# Reshaping a minibinder's interface with thiamine-phosphate synthase

The target, thiamine-phosphate synthase from *Cutibacterium avidum*: MSRPDFDLSVYLVTDTAQCGGPEEIVETVRRAISGGVTLVQFRDHDLPDDEFVALGRRVRDVCDEIPLIIDDRVHLVAEIGADGAHVGQSDMPVAQARKVLGDNLLIGLSAQTPAHVEAALSHGPDVVDYLGVGALHATGTKPEAGELGLAAIRDVVDVSPWPVCVIGGVTASDAQDVARVGCDGLSVVSAICRNADPESNARELAQAWCHAKGR

The starting minibinder, 65 residues long: MSEDERRRAREFRAEAEREARELNEKKRPLMERVGLSEADFEKFLALRIKRLVRELEAADRLRRQ

Here is the predicted structure of the unmutated complex.
């Protein structure tokens, strides 16, 4: 079996509270996919592992052909039946994550600098599948992450052999600039989840991205 | 698939291959600095081509809906 195909264009990253809580998140994800989400990351910082797995399986069920990525908790990917994991610079190292997941699942990596890309690449071509780069804008969700800006994102894109999505305060209005610097997708939380209509919010992002790519 | 659709797909792939090759050459200095082989470079090139082709095909399907 080979690694699943994936598309970073409209990449929903969940936050259980913003997506309506545990009782609503599954329907929020379903509606977002109907609007044009191309990849889903299940991210929750609060649930204990057993509840995370139970909810993750329900999220898995509504993703259908859309790949599901698990944030941080690499050890739970197989139990959820997800398609891969995403890790940050202070989470499980990517080489270790690859050993846990094997060769047939996806690994995404948060990166902020060309040095992060070089370090990841030194493990060889088969470890990382994509990068998440941010924060594009400072957000209340992760104020400590700061604001990276388009020039710094371009520096990462310019050295990255992997596709890059941009995260952190991203909205449809960023699509032109993000595409222009060479990125491969928009990763969002609040732009889809915060307001009442995740399907419409996702559609707006998908349309903006299609236009920005000249497609 | 119609003849027009097959022709369009071939054109998309040819353009994707040219673009991917140009972009990947910009990454070659880093790959060489970290010790990656020509085979590794070709693997990244193949992956980029596949990604661009799929992106073009998806956009074409959207416009035809």
């Amino acid at each position: 079996m080979s690694r699943p195909d994936f598309d970073l264009s409209v990449y929903l990253v969940t936050d259980t509270a913003q997506c309506g809580g545990p009782e609503e998140i599954v329907e929020t994800v379903r509606r977002a996919i109907s609007g044009g989400v191309t990849l889903v990351q299940f991210r929750d910082h609060d649930l204990p592992d057993d509840e995370f797995v139970a909810l993750g399986r329900r999220v898995r069920d509504v993703c259908d052909e859309i790949p599901l990525i698990i944030d941080d908790r690499v050890h739970l990917v197989a139990e959820i039946g997800a398609d891969g994991a995403h890790v940050g610079q202070s989470d499980m190292p990517v080489a270790q994550a690859r050993k846990v997941l094997g060769d047939n699942l996806l690994i995404g990596l948060s990166a902020q600098t060309p040095a992060h890309v070089e370090a990841a690449l030194s493990h060889g071509p088969d470890v990382v599948d994509y990068l998440g780069v941010g924060a594009l804008h400072a957000t209340g969700t992760k104020p400590e992450a700061g604001e990276l800006g388009l020039a710094a994102i371009r520096d990462v894109v310019d050295v990255s052999p992997w596709p890059v999505c941009v995260i952190g305060g991203v909205t449809a209005s960023d699509a032109q600039d993000v595409a222009r610097v060479g990125c491969d997708g928009l990763s969002v939380v609040s732009a889809i989840c915060r307001n009442a209509d995740p399907e419409s919010n996702a559609r707006e992002l998908a349309q903006a991205w299609c236009h920005a790519k000249g497609r | 698939m119609s003849e027009d659709e097959r022709r369009r797909a071939r054109e998309f792939r040819a353009e994707a291959e040219r673009e991917a090759r140009e972009l990947n050459e910009k990454k070659r200095p880093l790959m060489e600095r970290v010790g990656l082989s020509e085979a590794d470079f070709e693997k990244f090139l193949a992956l980029r081509i596949k990604r661009l082709v799929r992106e073009l095909e998806a956009a074409d399907r959207l416009r035809r809906q």

The site centred on a nonpolar patch formed by target Leu121, Pro125, Val159, Pro161, Trp162 and Pro163. Around it lay the target's acidic Asp5, Glu118, Asp126, Asp158 and Asp184, with its C-terminal Arg215 to one side. The binder laid two helices across this surface.

Every structure here was computed, as was every verdict on whether a swap helped, hurt or left binding alone; nothing was measured. Each mutant was built on and compared with the reference, meaning the best design so far.

## K43T

Binder Lys43, on helix 2, formed a salt bridge with target Asp126. With threonine there, the mutant ranked about the same. Thr43 made no lasting contact, which suggested that the bridge was dispensable.

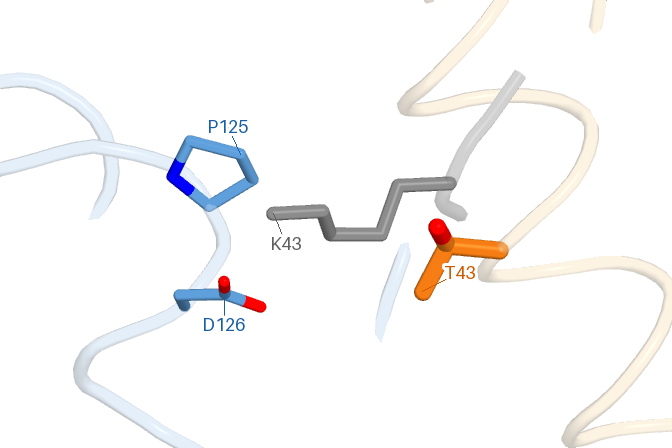
K43T, with the old side chain in gray, the new one in orange, and target Pro125 and Asp126 in blue. Dashes in these pictures mark polar contacts in a single prediction; the discussion ignores those that don't recur across predictions.

## L30K/K43R

Binder Leu30, on helix 1, rested against target Glu118, Leu121 and Val159, while Lys43 paired with Asp126. Swapping both left the ranking essentially unchanged. Arg43 kept the bridge, and Lys30 traded the leucine's contacts for a salt bridge to target Asp158, perhaps an even exchange.

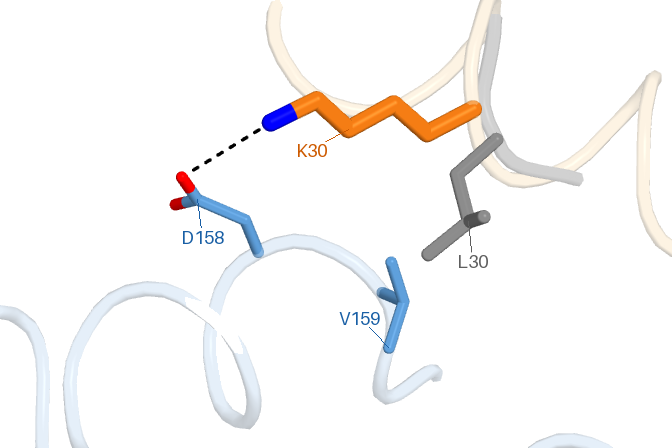
L30K beside target Asp158 and Val159, with the old binder laid onto the new pose.

## R48I/R51H

On binder helix 2, Arg48 grazed target Ser160 and Pro161, and Arg51 lay against Pro163. The pair of swaps was predicted to destabilize the complex severely. His51 kept Pro163 and hydrogen-bonded to target Asp184, but Ile48 found no steady partner. The binder shifted, parting its Met31 from target Pro161 and its Phe44 from Trp162. Removing two positive charges near an acidic surface may have contributed.

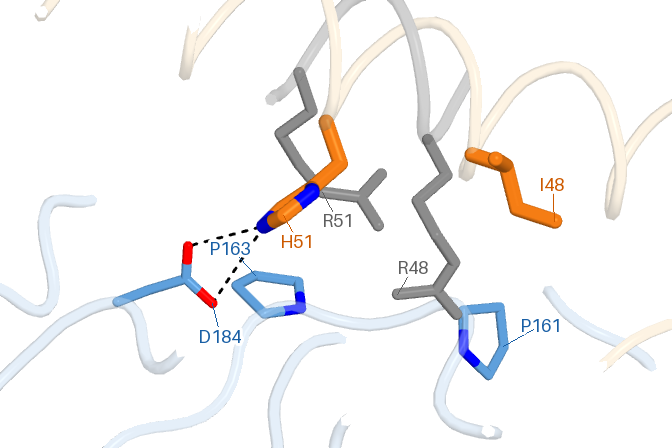
R48I/R51H near target Pro161, Pro163 and Asp184, with the old binder superposed on the new pose.

## K27R/D40W

Binder Lys27, on helix 1, hydrogen-bonded to the backbone of target Val157, Asp158 and Ser160; Asp40, on helix 2, touched Pro125. This mutant ranked worse. Arg27 lost the Asp158 bond, Trp40 covered target Pro125 and Asp126, and binder Phe44 came off Leu121. The extra bulk may have disturbed the central packing, though neither swap was tested alone.

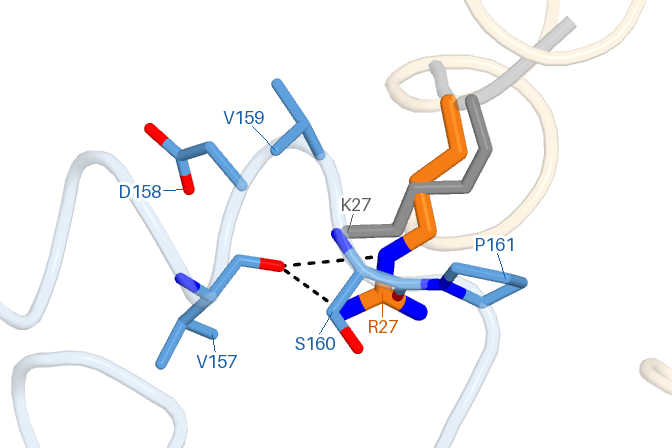
K27R against the target stretch from Val157 to Pro161.

## V34Y/F44V

Binder Val34 touched target Glu118 and Leu121, and Phe44 sat among Leu121, Pro125, Pro161 and Trp162. Together the swaps were predicted to destabilize the complex. Tyr34 kept the valine's partners, but Val44 reached only Pro125, and the pose moved. Losing the ring from the nonpolar patch seemed the likelier cause, although the tyrosine could not be cleared.

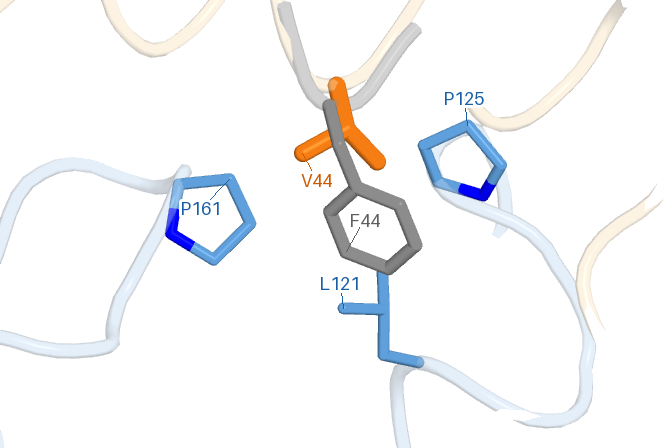
F44V with target Leu121, Pro125 and Pro161, the old binder overlaid on the new pose.

## K43H

Histidine replaced binder Lys43, the partner of target Asp126. The ranking hardly moved. A hydrogen bond to Asp126 took the place of the salt bridge, again implying that a full charge was optional here.

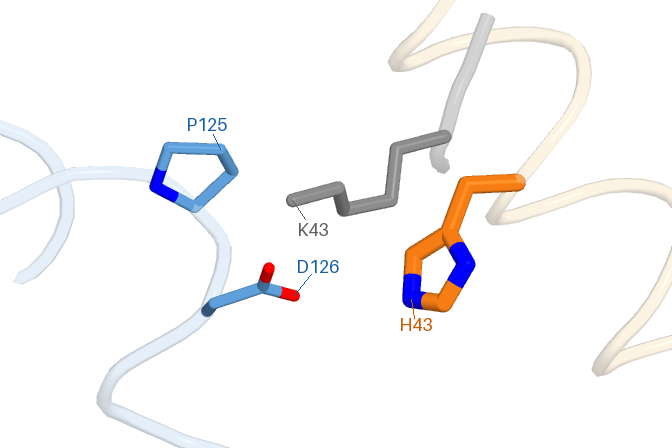
K43H next to target Pro125 and Asp126.

## R33W/E55I

Binder Arg33 and Glu55 formed salt bridges with target Glu118 and Arg215, respectively. The double mutant ranked far worse and could not be placed reliably on the target. Trading both charge pairs for hydrophobic side chains was a plausible cause, but there were no trustworthy contacts to check it against.

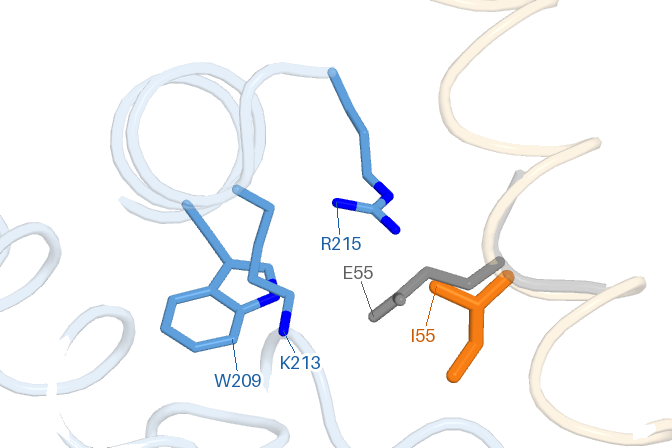
E55I near target Trp209, Lys213 and Arg215, with the mutant laid onto the earlier pose.

## L30I/R54K

Binder Leu30 contacted target Glu118, Leu121 and Val159, while Arg54 paired with Asp5 and hydrogen-bonded to the Phe6 backbone. These swaps had little effect on predicted stability. Ile30 let go of Leu121 and Lys54 of Phe6, but the remaining packing and the Asp5 bridge apparently sufficed.

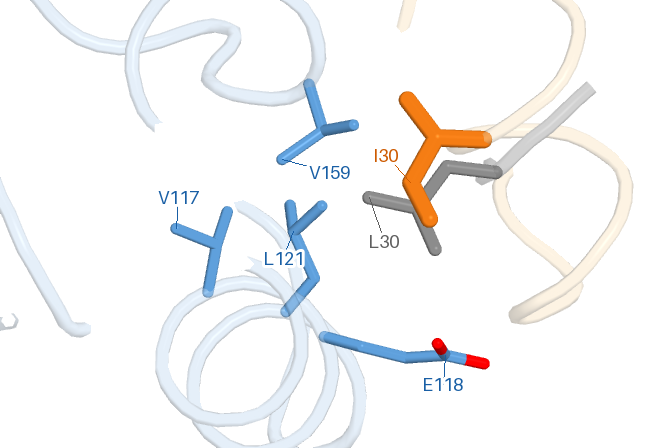
L30I among target Val117, Glu118, Leu121 and Val159.

## A59K

Binder Ala59, late in helix 2, touched target Arg215. Lysine here was predicted to stabilize the complex, and this mutant replaced the starting design as the reference. Lys59 lay against target Gly214, while binder Glu55 lost its bridge to Arg215. Those contacts did not readily explain the gain.

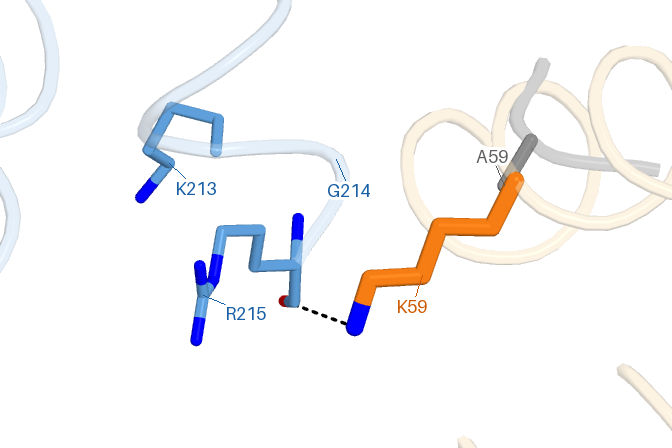
A59K beside target Lys213, Gly214 and Arg215, with the old binder laid onto the new pose.

## R48F/A58V

Binder Arg48 only brushed target Ser160 and Pro161, and Ala58 had no regular partner. The mutant ranked level with the reference. Phe48 spread over target Asp158 through Pro161 and Val58 met Lys213, but the binder shifted and its Lys27 lost backbone bonds to Val157 and Ser160. Gains and losses may have cancelled.

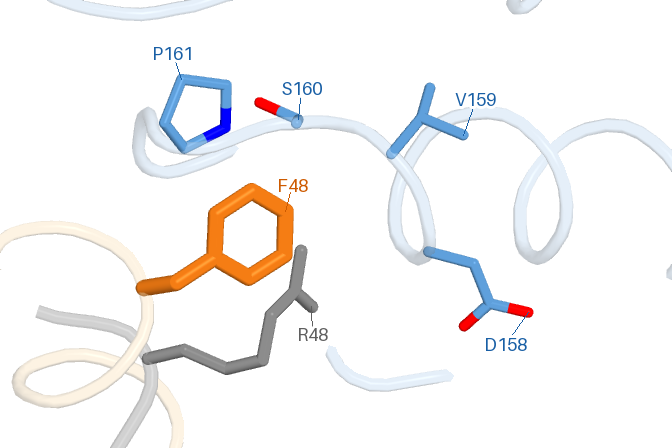
R48F along target Asp158 to Pro161, with the old binder superposed on the new pose.

## A58V

The swap of binder Ala58, which made no steady contact, was next tried alone. Predicted stability stayed much the same. This time Val58 did not engage the target, so its earlier contact with Lys213 probably depended on the shifted pose.

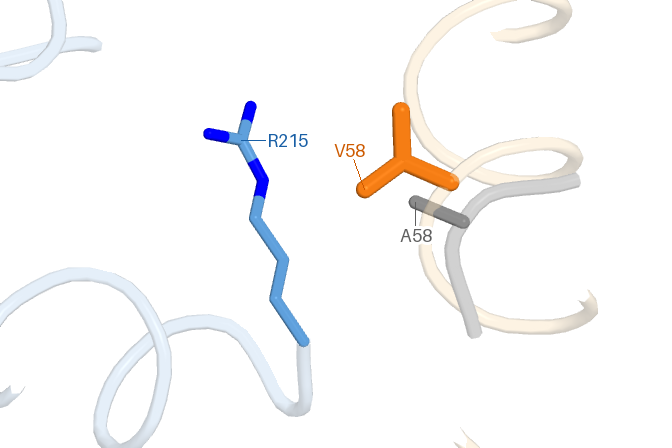
A58V shown with target Arg215.

## D40L

Binder Asp40, early in helix 2, leaned on target Pro125. Leucine was predicted to destabilize the complex greatly, and no dependable binding geometry emerged. The proline contact did not explain so large an effect. Since tryptophan here had also featured in a worse mutant, the position may need a small or polar residue.

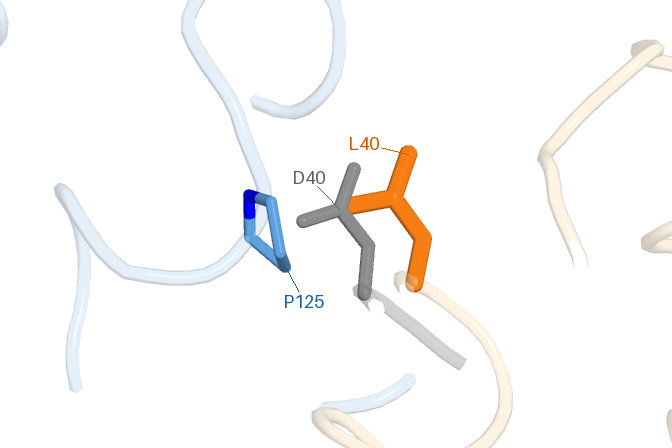
D40L beside target Pro125.

## L36K

Leu36, in the loop between the binder's helices, touched target Leu121. The lysine mutant ranked far worse, and its placement was uncertain. A charge may have been unwelcome by the nonpolar patch, or the leucine may have supported the binder's own turn.

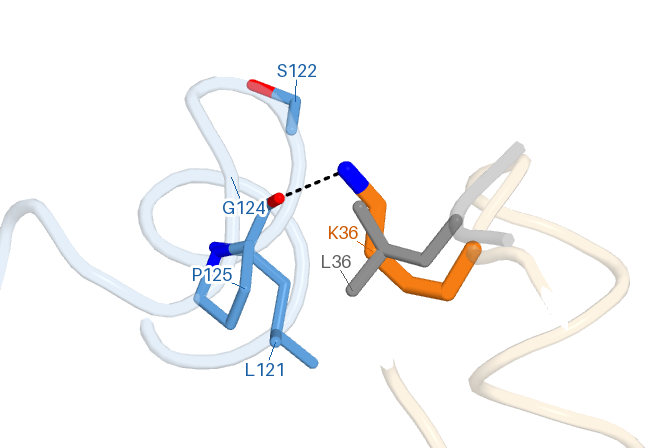
L36K near target Leu121, Ser122, Gly124 and Pro125.

## K43Y/R48F

In the reference, binder Lys43 touched target Pro125 and paired with Asp126, while Arg48 skimmed Ser160 and Pro161. With both made aromatic, the design ranked far worse and yielded no reliable pose. Position 43 had accepted other swaps, and Phe48 had been tolerated alongside Val58, so suspicion fell on the tyrosine or on the combination.

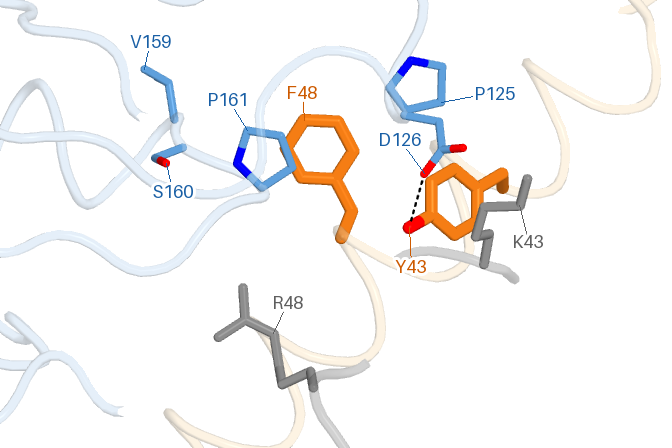
K43Y/R48F with target Pro125, Asp126, Val159, Ser160 and Pro161.

## L30V/R51Y

Binder Leu30 lay on target Glu118, Leu121 and Val159, and Arg51 on Pro163. This mutant ranked better and became the reference. Val30 kept the leucine's partners. Tyr51 retained Pro163, added target Phe6, Asp7 and Asp184, and hydrogen-bonded to the Leu8 backbone, while binder Arg48 gained a bridge to Asp184. A ring for packing with a hydroxyl for bonding was the likeliest explanation, though the two swaps were never separated.

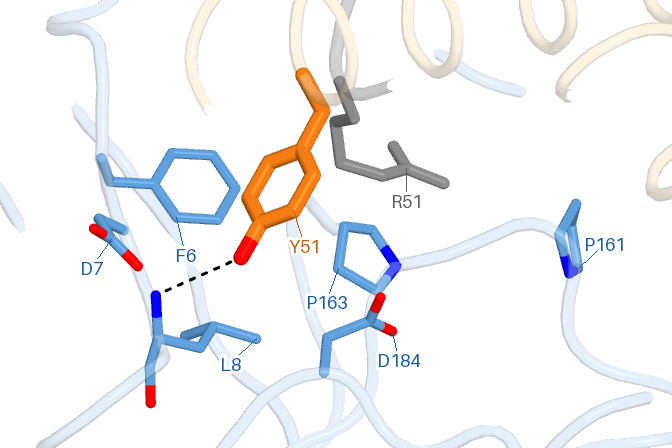
R51Y among target Phe6, Asp7, Leu8, Pro161, Pro163 and Asp184.

## K27F/R54N

Binder Lys27 now bonded to the backbone of target Val157 and Ser160, and Arg54 rested on Asp5. Replacing both made no clear difference to the ranking. Phe27 lay along target Asp158 through Pro161, Asn54 bonded to the Phe6 backbone, and binder Lys26 picked up a bridge to Asp158. These additions probably offset the lost hydrogen bonds.

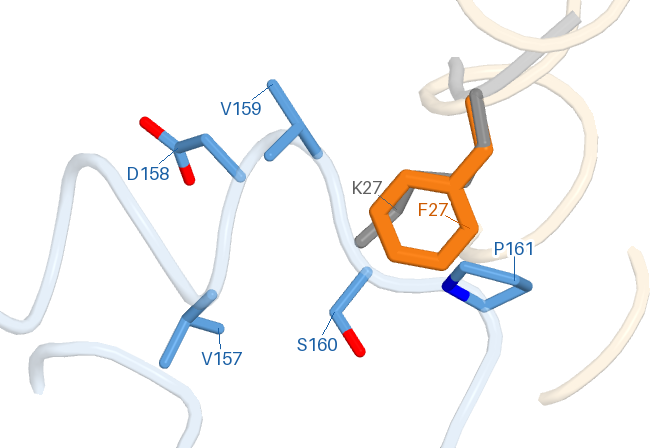
K27F alongside target Val157 to Pro161.

## V53A/K59F

Binder Val53 had no persistent target contact, and Lys59 by now lay against target Arg215. The two swaps were predicted to stabilize the complex, and both were kept. Ala53 stayed out of the interface, whereas Phe59 settled among target Trp209, Cys210, Lys213 and Arg215, and binder Leu62 reached Cys210. Burying a ring against the target's last helix probably drove the gain, though a contribution from Ala53 could not be excluded.

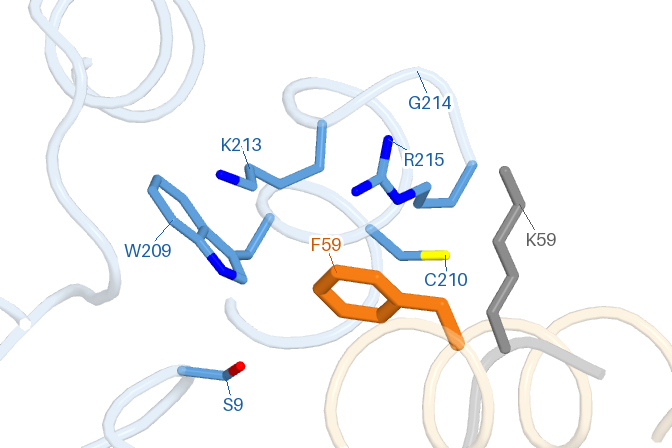
K59F with target Ser9, Trp209, Cys210, Lys213, Gly214 and Arg215.

## The final design: L30V/R51Y/V53A/A59F

That mutant was the best overall, ranking far better than the start, and its interface was predicted with confidence.

Its sequence: MSEDERRRAREFRAEAEREARELNEKKRPVMERVGLSEADFEKFLALRIKYLARELEAFDRLRRQ

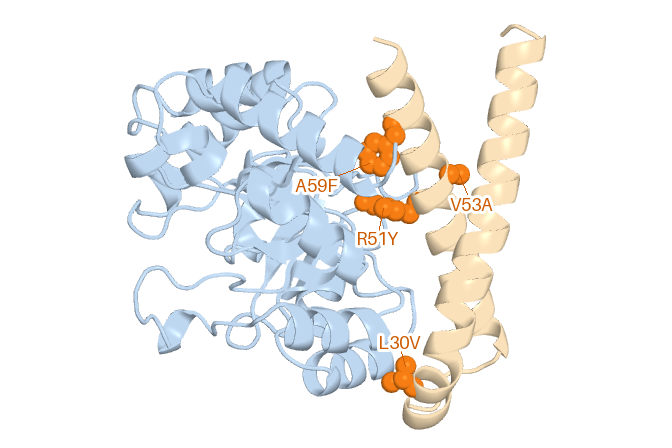
The whole final complex, with the target pale blue, the binder pale orange, and side chains that differ from the start as orange spheres.

## What this target wants

The predictions favored a nonpolar centre with aromatic residues along binder helix 2: Phe44 on the patch around target Leu121 and Pro161, Tyr51 by Phe6 and Pro163, and Phe59 against Trp209 and Cys210. The evidence for each ring came from paired swaps. On helix 1, binder Val30, Met31 and Val34 completed the packing.

Around this centre, the favored design matched target acids with basic side chains: binder Arg33 with Glu118, Lys43 with Asp126, Arg48 with Asp184, and Lys50 and Arg54 with Asp5. Binder Glu55 paired with target Arg215, and binder Lys27 bonded to the target backbone. There was latitude at binder positions 27, 30, 54 and 58, and at 43 for threonine, histidine or arginine.

The predictions most directly disfavored lysine at binder position 36 and leucine at 40. They also went against double swaps that shrank Phe44, enlarged both Lys27 and Asp40, removed the charges at 33 and 55 or at 48 and 51, or made both 43 and 48 aromatic.